The target is the Immunity MXAN-0049 protein domain-containing protein from Chitinophagaceae: MSYYKFKLAVDTIETGRIFPQVQKMTAGYDFDASNSVYAISRETEKLPEYEPNLNHFSLHGRAKLTDILSVSVIHGGFLISEKFKTLLEKFTLPTHKFYPAKVQTKKQFLDYYWLHIICNLSDYVDYPKSTFFVYYNFSKNLGYVDVLSKNELIIKEEKLKSDNPGKTVAIWAEKIYLNSSLNTRFDLFKIGTINSDYFISESLRQSIHEAKITGCDISEANNLIVQ

The starting binder is a nanobody, numbered sequentially along the chain: QVQLVESGGGLVQAGGSLRLSCAASGFEIRFFTMAWYRQAPGKEREWVAAIEDFDGTTRYADSVKGRFTISRDNAKNTVYLQMNSLKPEDTAVYYCNVPKSFSSPIDLDYWGQGTQVTVSA

Predicted structure:
């Protein structure tokens, strides 16, 4: 089964040559509130039990509306149109929720949704077949490291952090072999902290294309093999 | 559009101090790890300091630890590098950058134009 990388569109005619299309919340937004975009951006392991305040996204004056809006003031998902939400509801997604959102333009507030996604497939990685490298101090690839299991990944990463106090170190995947023993095949997913990409199935890719969903960039997932 | 503008460089005698600024536009820095790098003539660009997203954890290269302090002002959307006890080997062009991070809302790999720091003996 083929999978594809799913990314935000960057600096295209379709988006108005603006990236990100949403760069701010409207004036007076309280980022320190317990239900803010800042708070929900930290919800990476489970869905929040509160209703986030998503009524204040501000569209850049030169940005064009798309079904997926690039946004830099919230993390963990996608800011999407009702059209794309309705399409996605026909597919199999990991733990997620669609939260109502409002996007302010010069003329009006528009109904959008924040799709918040909780996904960690690190248990399904074939570690012996996959390739890993050390990310060091925000700039260096310190070469490949052998990782034979999820437990070994944890141990080696802990040792790297212990050996390099005060530094940012992590083990990231270059090429990922994902086991097909998943009971549920997701149409949209991410692996977790070893890789930042979102992946989509061929069927979702085809439906996105047929529905003419705007605001995304879909390419081959050369770094992912599902076996 | 995303833009990073460094300022505050100049000529200073050894043992002196400078404060660099990086003014950001097009994104809210509170959501991003922000980093300083430097490049001396004929050398590769090297990481100097970072302030991490969300909790604001600061990290430093060994060569500057104890002398440099990174900080940010979210209201001004600006990152600072306070450089004390400057040495001639600190002479470089200093750059601000948004490094790749899994916790960032989007992947912003933008560099500023840089600001020259020259430390004389």
């Amino acid at each position: 089964m083929s999978y594809y990388k799913f990314k935000l569109a960057v600096d295209t005619i379709e988006t108005g040559r603006i990236f990100p299309q949403v760069q701010k919340m409207t004036a007076g937004y309280d980022f320190d509130a317990s239900n803010s975009v800042y708070a929900i951006s930290r919800e990476t392991e489970k869905l929040p039990e509160y209703e986030p305040n998503l009524n204040h996204f501000s569209l850049h004056g030169r940005a064009k509306l798309t079904d997926i809006l690039s946004v830099s003031v919230i993390h963990g998902g996608f800011l999407i149109s009702e059209k794309f939400k309705t399409l996605l509801e026909k597919f199999t997604l990991p733990t997620h929720k669609f939260y109502p959102a409002k996007v302010q333009t010069k003329k009006q507030f528009l109904d959008y949704y924040w799709l918040h996604i909780i996904c960690n497939l690190s248990d399904y990685v074939d570690y012996p077949k996959s390739t890993f490298f050390v990310y060091y101090n925000f700039s260096k690839n310190l070469g490949y490291v052998d990782v034979l299991s999820k437990n070994e990944l944890i141990i080696k990463e802990e040792k790297l952090k212990s050996d390099n106090p005060g530094k940012t170190v992590a083990i990231w995947a270059e090429k990922i072999y994902l086991n097909s023993s998943l009971n549920t095949r997701f149409d949209l997913f991410k692996i977790g902290t070893i890789n930042s990409d979102y992946f989509i199935s061929e069927s979702l890719r085809q439906s996105i294309h047929e529905a003419k969903i705007t605001g995304c960039d879909i390419s081959e997932a050369n770094n992912l093999i599902v076996q | 559009q995303v833009q990073l503008v460094e300022s505050g460089g100049g000529l200073v005698q050894a043992g002196g101090s400078l404060r660099l600024s990086c003014a950001a536009s097009g994104f809210e820095i509170r959501f991003f790890t922000m980093a300083w790098y430097r490049q001396a003539p004929g050398k590769e660009r090297e990481w100097v300091a970072a302030i991490e997203d969300f909790d604001g954890t600061t990290r430093y290269a060994d060569s500057v630890k104890g002398r440099f302090t990174i900080s940010r002002d979210n209201a001004k959307n600006t990152v600072y590098l306070q450089m004390n006890s400057l040495k001639p080997e600190d002479t470089a062009v200093y750059y601000c950058n948004v490094p790749k991070s899994f916790s960032s809302p989007i992947d912003l790999d933008y560099w500023g134009q840089g600001t020259q720091v020259t430390v004389s003996a």

Everything here is computed: the structures are models, and each verdict on binding is a prediction from a model's reading of the interface, not a measurement.

### CDR1 and CDR2: positions 30, 31 and 52

What does Arg30Glu/Phe31Tyr/Glu52Asp do to the affinity of the starting binder for the target? Predicted affinity decreases, by a large margin, so the starting design remains the best design so far.

Before the change, binder Arg30 lies against target Phe31 and Tyr38, binder Phe31 sits among target Phe31, Val37, Tyr38 and Val73, and Glu52 hydrogen-bonds to Thr168. In the variant, Glu30 has no lasting contact, Tyr31 moves to Pro20, Gln23 and Ser72, and Asp52 loses the bond to Thr168. The whole pose shifts, perhaps because the reversed charge at 30 and the added hydroxyl at 31 no longer suit this surface. The three effects can't be separated.

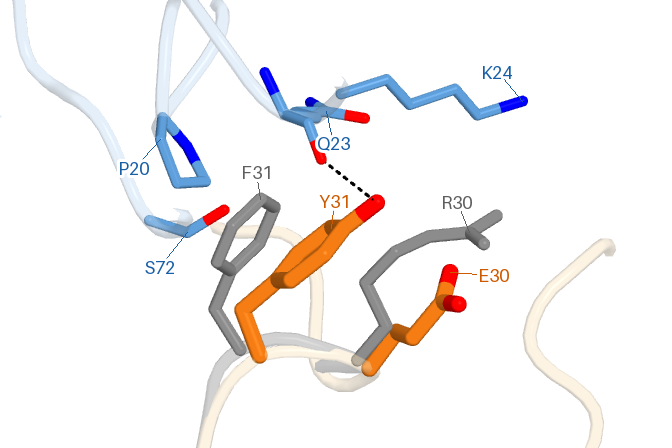
Close-up of Phe31Tyr and Arg30Glu, with the old binder laid onto the new pose: old side chains gray, new ones orange, and target residues Pro20, Gln23, Lys24 and Ser72 blue. Dashes in these pictures mark polar contacts in a single prediction; the text counts only contacts that most of the models share.

### CDR1 and CDR2: positions 31, 52 and 54

Is Phe31Ile/Glu52Ser/Phe54Lys expected to increase the affinity of the binder for the target? No; a large decrease is predicted, and the best design so far is unchanged.

Ile31 keeps only Val73 of the four target residues that Phe31 touched. Ser52 makes no lasting contact, so the bond to Thr168 goes. Phe54 had rested on target Tyr38, Ser41 and Arg42, with backbone hydrogen bonds to Tyr38 and Arg42; Lys54 only grazes Tyr38 and Arg42. A likely factor is the loss of aromatic surface at two positions, with a positive charge now placed near target Arg42.

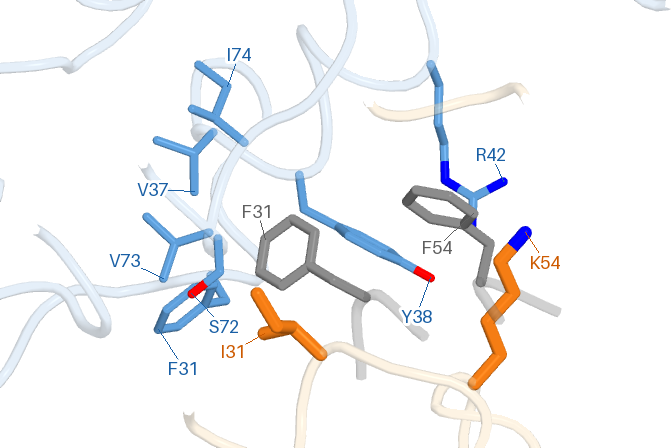
Close-up of Phe31Ile and Phe54Lys, with target residues Phe31, Val37, Tyr38, Arg42, Ser72, Val73 and Ile74.

### CDR3: position 102

Does Phe102Trp strengthen the binding of the binder to the target? No, predicted binding gets much weaker, and the replacement is not kept.

Phe102 lies against Trp172 and the stretch from Thr193 to Ser196, and its backbone hydrogen-bonds to His75. Trp102 keeps only Thr193 and Ser196, and its backbone bonds to Lys190 instead. Ser104 also loses its backbone bond to His75. The larger side chain may simply be too big for the space Phe102 filled.

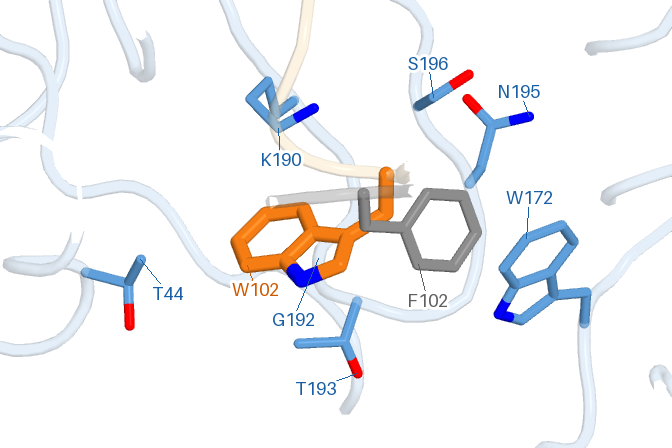
Close-up of Phe102Trp, with target residues Thr44, Trp172, Lys190, Gly192, Thr193, Asn195 and Ser196.

### CDR2: position 54

How does Phe54Tyr, on its own, change the affinity of the binder for the target? Affinity is predicted to fall sharply, so Phe54 stays.

Tyr54 still rests on target Tyr38 but gives up Ser41, Arg42 and both backbone hydrogen bonds. Binder Arg30 also leaves Tyr38. Tyrosine is still aromatic, so the added polar hydroxyl is the plausible culprit.

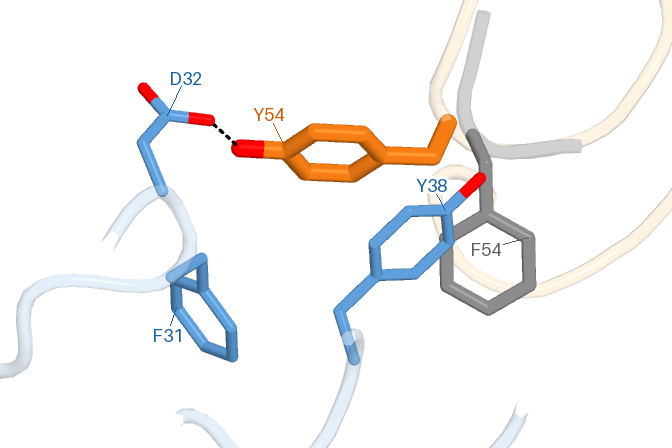
Close-up of Phe54Tyr, with the old binder laid onto the new pose and target residues Phe31, Asp32 and Tyr38.

### CDR1 and CDR3: positions 27, 104 and 105

Is Phe27Ile/Ser104Lys/Pro105Ala expected to increase the affinity of the binder for the target? No; a large decrease is predicted, and the best design so far stands.

Phe27 starts with only slight contact, and Ile27 settles against Ser72. Lys104 loses the backbone hydrogen bond that Ser104 made to His75. Ala105 swaps Ser72, Ile74 and His75 for Tyr198. Phe102 loses its own backbone bond to His75 as well. The long, charged lysine may disturb this loop, but no single replacement can be blamed.

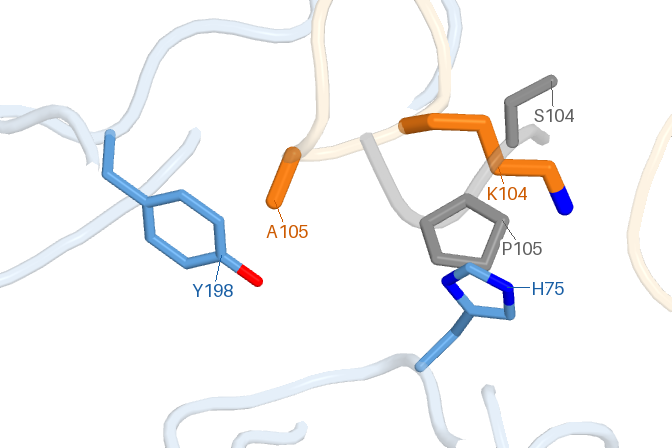
Close-up of Pro105Ala and Ser104Lys, with the old binder laid onto the new pose and target residues His75 and Tyr198.

### CDR2 and CDR3: positions 54, 100 and 104

Does Phe54Tyr/Lys100Pro/Ser104Gly strengthen the binding of the binder to the target? No, binding is predicted to be much weaker, and none of the three is carried forward.

Tyr54 keeps its backbone hydrogen bond to Tyr38 but no longer nestles against Tyr38, Ser41 and Arg42. Pro100 gains contact with Tyr135 and Lys140 beside Trp172, yet loses the backbone bond to Tyr135. Gly104 loses the one to His75. Phe54Tyr was already predicted to be harmful alone; what the other two add is unclear.

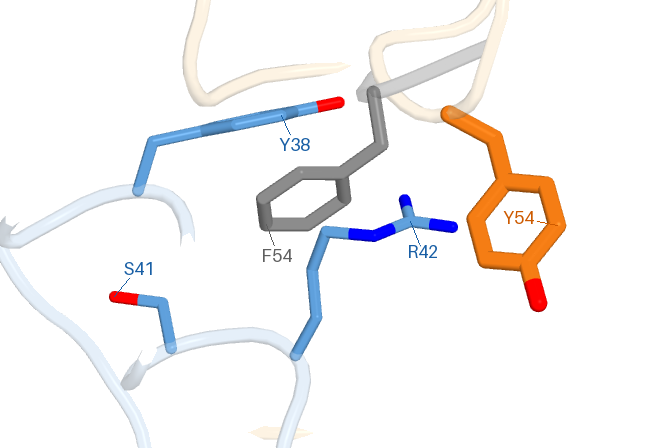
Close-up of Phe54Tyr in this variant, with target residues Tyr38, Ser41 and Arg42.

### CDR1 and CDR3: positions 31, 102 and 104

What is the effect of Phe31Met/Phe102Ser/Ser104Thr on the affinity of the binder for the target? Predicted affinity increases, and this variant becomes the best design so far.

Met31 keeps Tyr38 and Val73, adds Ile74 and His75, and gains a backbone hydrogen bond to His75. Ser102 covers less surface than Phe102, holding on to Trp172 and Thr193, but its side chain hydrogen-bonds to the backbone of Thr193. Thr104 makes only light contact with His75, without the old backbone bond. Methionine's greasy side chain suits its new neighbors, though the gain belongs to the trio, not to any one member.

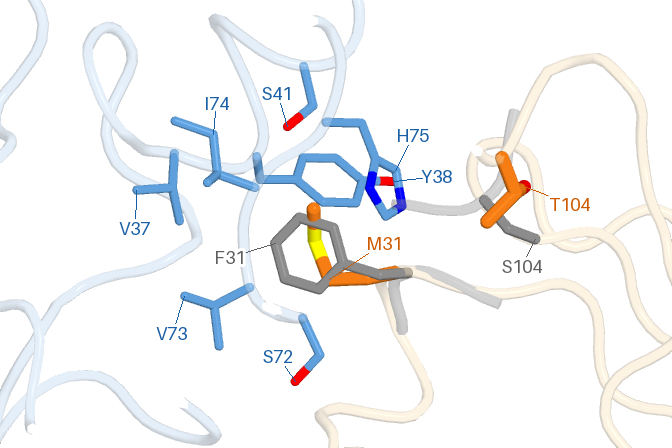
Close-up of Phe31Met and Ser104Thr, with target residues Val37, Tyr38, Ser41, Ser72, Val73, Ile74 and His75.

### CDR3: position 102 again

Is Ser102Glu expected to increase the affinity of the binder for the target? No; a decrease is predicted, and Ser102 is retained.

Glu102 still touches Thr193 but loses Trp172 and the hydrogen bond to the backbone of Thr193. A longer, negatively charged side chain seems a poor substitute for a small polar one here.

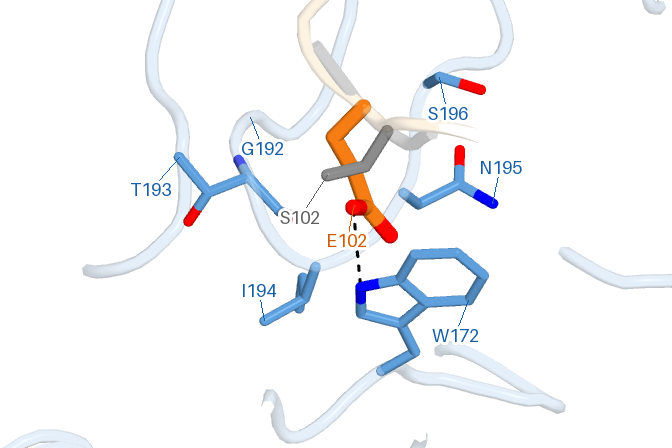
Close-up of Ser102Glu, with target residues Trp172, Gly192, Thr193, Ile194, Asn195 and Ser196.

### CDR1: position 30

Does Arg30Val strengthen the binding of the binder to the target? No, predicted binding gets much weaker, and Arg30 stays.

Arg30 spans target Phe31 and Tyr38, while the shorter Val30 reaches only Tyr38. Nearby, Phe54 loses its backbone hydrogen bond to Tyr38 and its contact with Ser41. Arginine's length is probably part of what this spot needs.

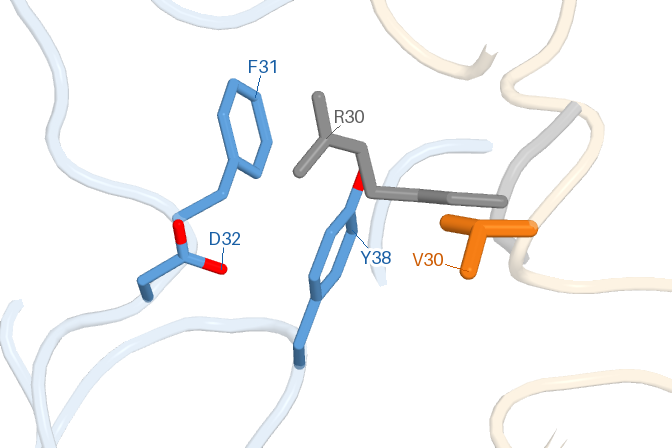
Close-up of Arg30Val, with target residues Phe31, Asp32 and Tyr38.

### CDR2: position 59

How does Arg59Lys affect the affinity of the binder for the target? No discernible effect is predicted, and the best design so far keeps Arg59.

Both side chains lie along Gly166, Lys167 and Thr168 and hydrogen-bond to the backbone of Lys167. Only arginine also bonds to Thr168. The shared length and positive charge may explain why the swap is tolerated.

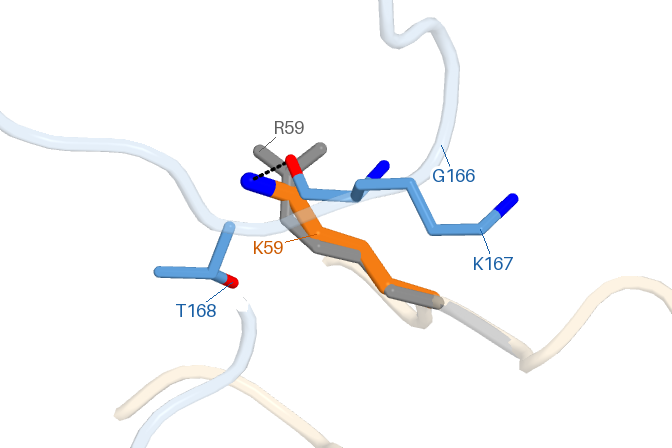
Close-up of Arg59Lys, with target residues Gly166, Lys167 and Thr168.

### CDR2: position 53

Is Asp53Leu expected to increase the affinity of the binder for the target? Yes, an increase is predicted, and this variant becomes the best design so far.

Asp53 only brushes Tyr38; Leu53 brushes Tyr38 and His75. Such thin contacts do not fully explain the gain. Trading a charge for a greasy side chain beside Tyr38 may help, and binder Lys65 also no longer sits close to the like-charged target Lys167.

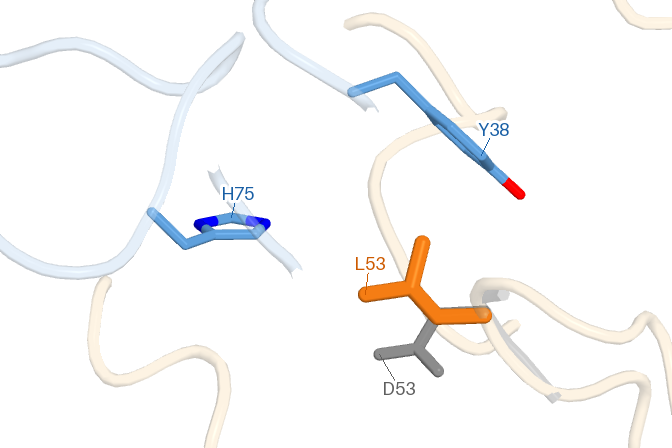
Close-up of Asp53Leu, with target residues Tyr38 and His75.

### CDR1: position 33

Does Thr33Phe strengthen the binding of the binder to the target? No, binding is predicted to become much weaker, so Thr33 remains.

Both side chains rest on target Phe138, so the direct contact survives. What disappears is the hydrogen bond from neighboring Glu52 to Thr168, perhaps because the bulky ring crowds the area.

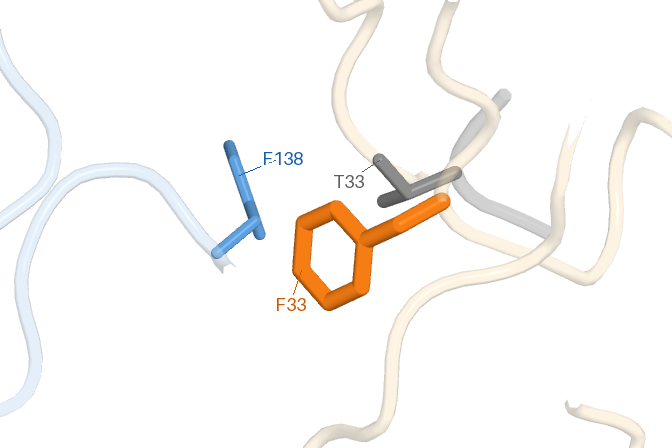
Close-up of Thr33Phe, with target residue Phe138.

### CDR2: position 50

What does Ala50Ser do to the affinity of the binder for the target? No discernible effect is predicted, and Ala50 is kept.

Ala50 sits against Phe138; Ser50 gives that up for a faint touch on Thr168. The two side chains are close in size, which may be why little changes.

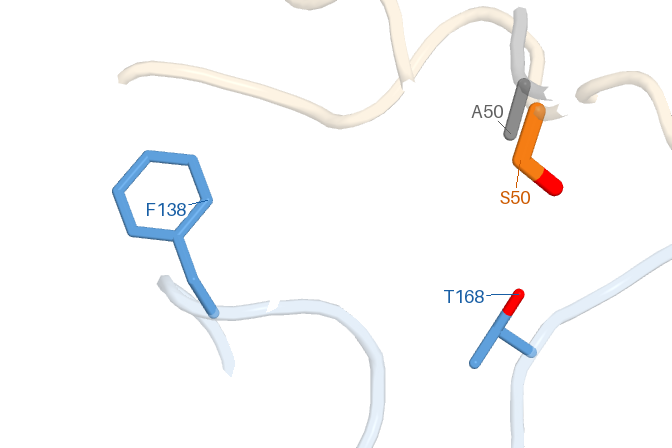
Close-up of Ala50Ser, with target residues Phe138 and Thr168.

### CDR3: position 106

Is Ile106Arg expected to increase the affinity of the binder for the target? No; a decrease is predicted, and the best design so far still holds Ile106.

Ile106 is buried against Leu8, Phe19, Pro20 and Ser72. Arg106 abandons them all for a hydrogen bond to the backbone of Val71, and binder Leu108 loses Pro20. One new polar contact probably cannot repay the lost greasy ones.

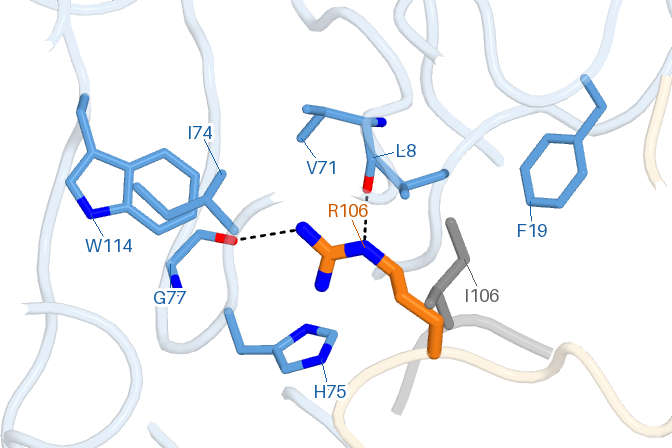
Close-up of Ile106Arg, with target residues Leu8, Phe19, Val71, Ile74, His75, Gly77 and Trp114.

### What this target wants from a binder

The overall best is the starting design with Phe31Met/Asp53Leu/Phe102Ser/Ser104Thr, predicted to bind far better than the start: QVQLVESGGGLVQAGGSLRLSCAASGFEIRMFTMAWYRQAPGKEREWVAAIELFDGTTRYADSVKGRFTISRDNAKNTVYLQMNSLKPEDTAVYYCNVPKSSSTPIDLDYWGQGTQVTVSA

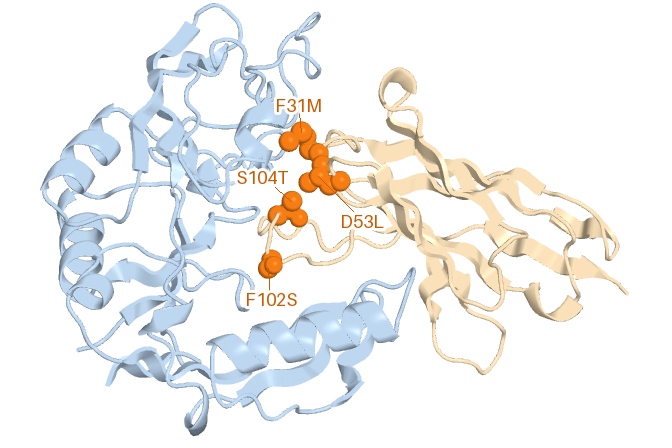
The whole final complex, target pale blue and binder pale orange, with the side chains that differ from the start as orange spheres.

The predictions favor a greasy patch facing target Tyr38, Val73 and His75. Position 54 wants phenylalanine: tyrosine fails even alone. Position 30 wants arginine rather than valine. Leucine suits 53, and methionine looks good at 31, though it was tried only alongside other replacements.

In CDR3, isoleucine at 106 should stay greasy to meet Leu8, Phe19 and Pro20. Position 102 favors small, polar serine over glutamate, and tryptophan did badly in place of the original phenylalanine. Threonine at 104 is acceptable in company, but its own contribution is unknown.

Around Phe138, Lys167 and Thr168, keep 33 small; alanine or serine serves at 50, and arginine or lysine at 59. Glu52, bonded to Thr168, and Asp62, in a salt bridge with Lys167, look worth keeping, though neither was tested alone. Above all, avoid bulk at 33, added polarity at 54 and charge at 102 or 106.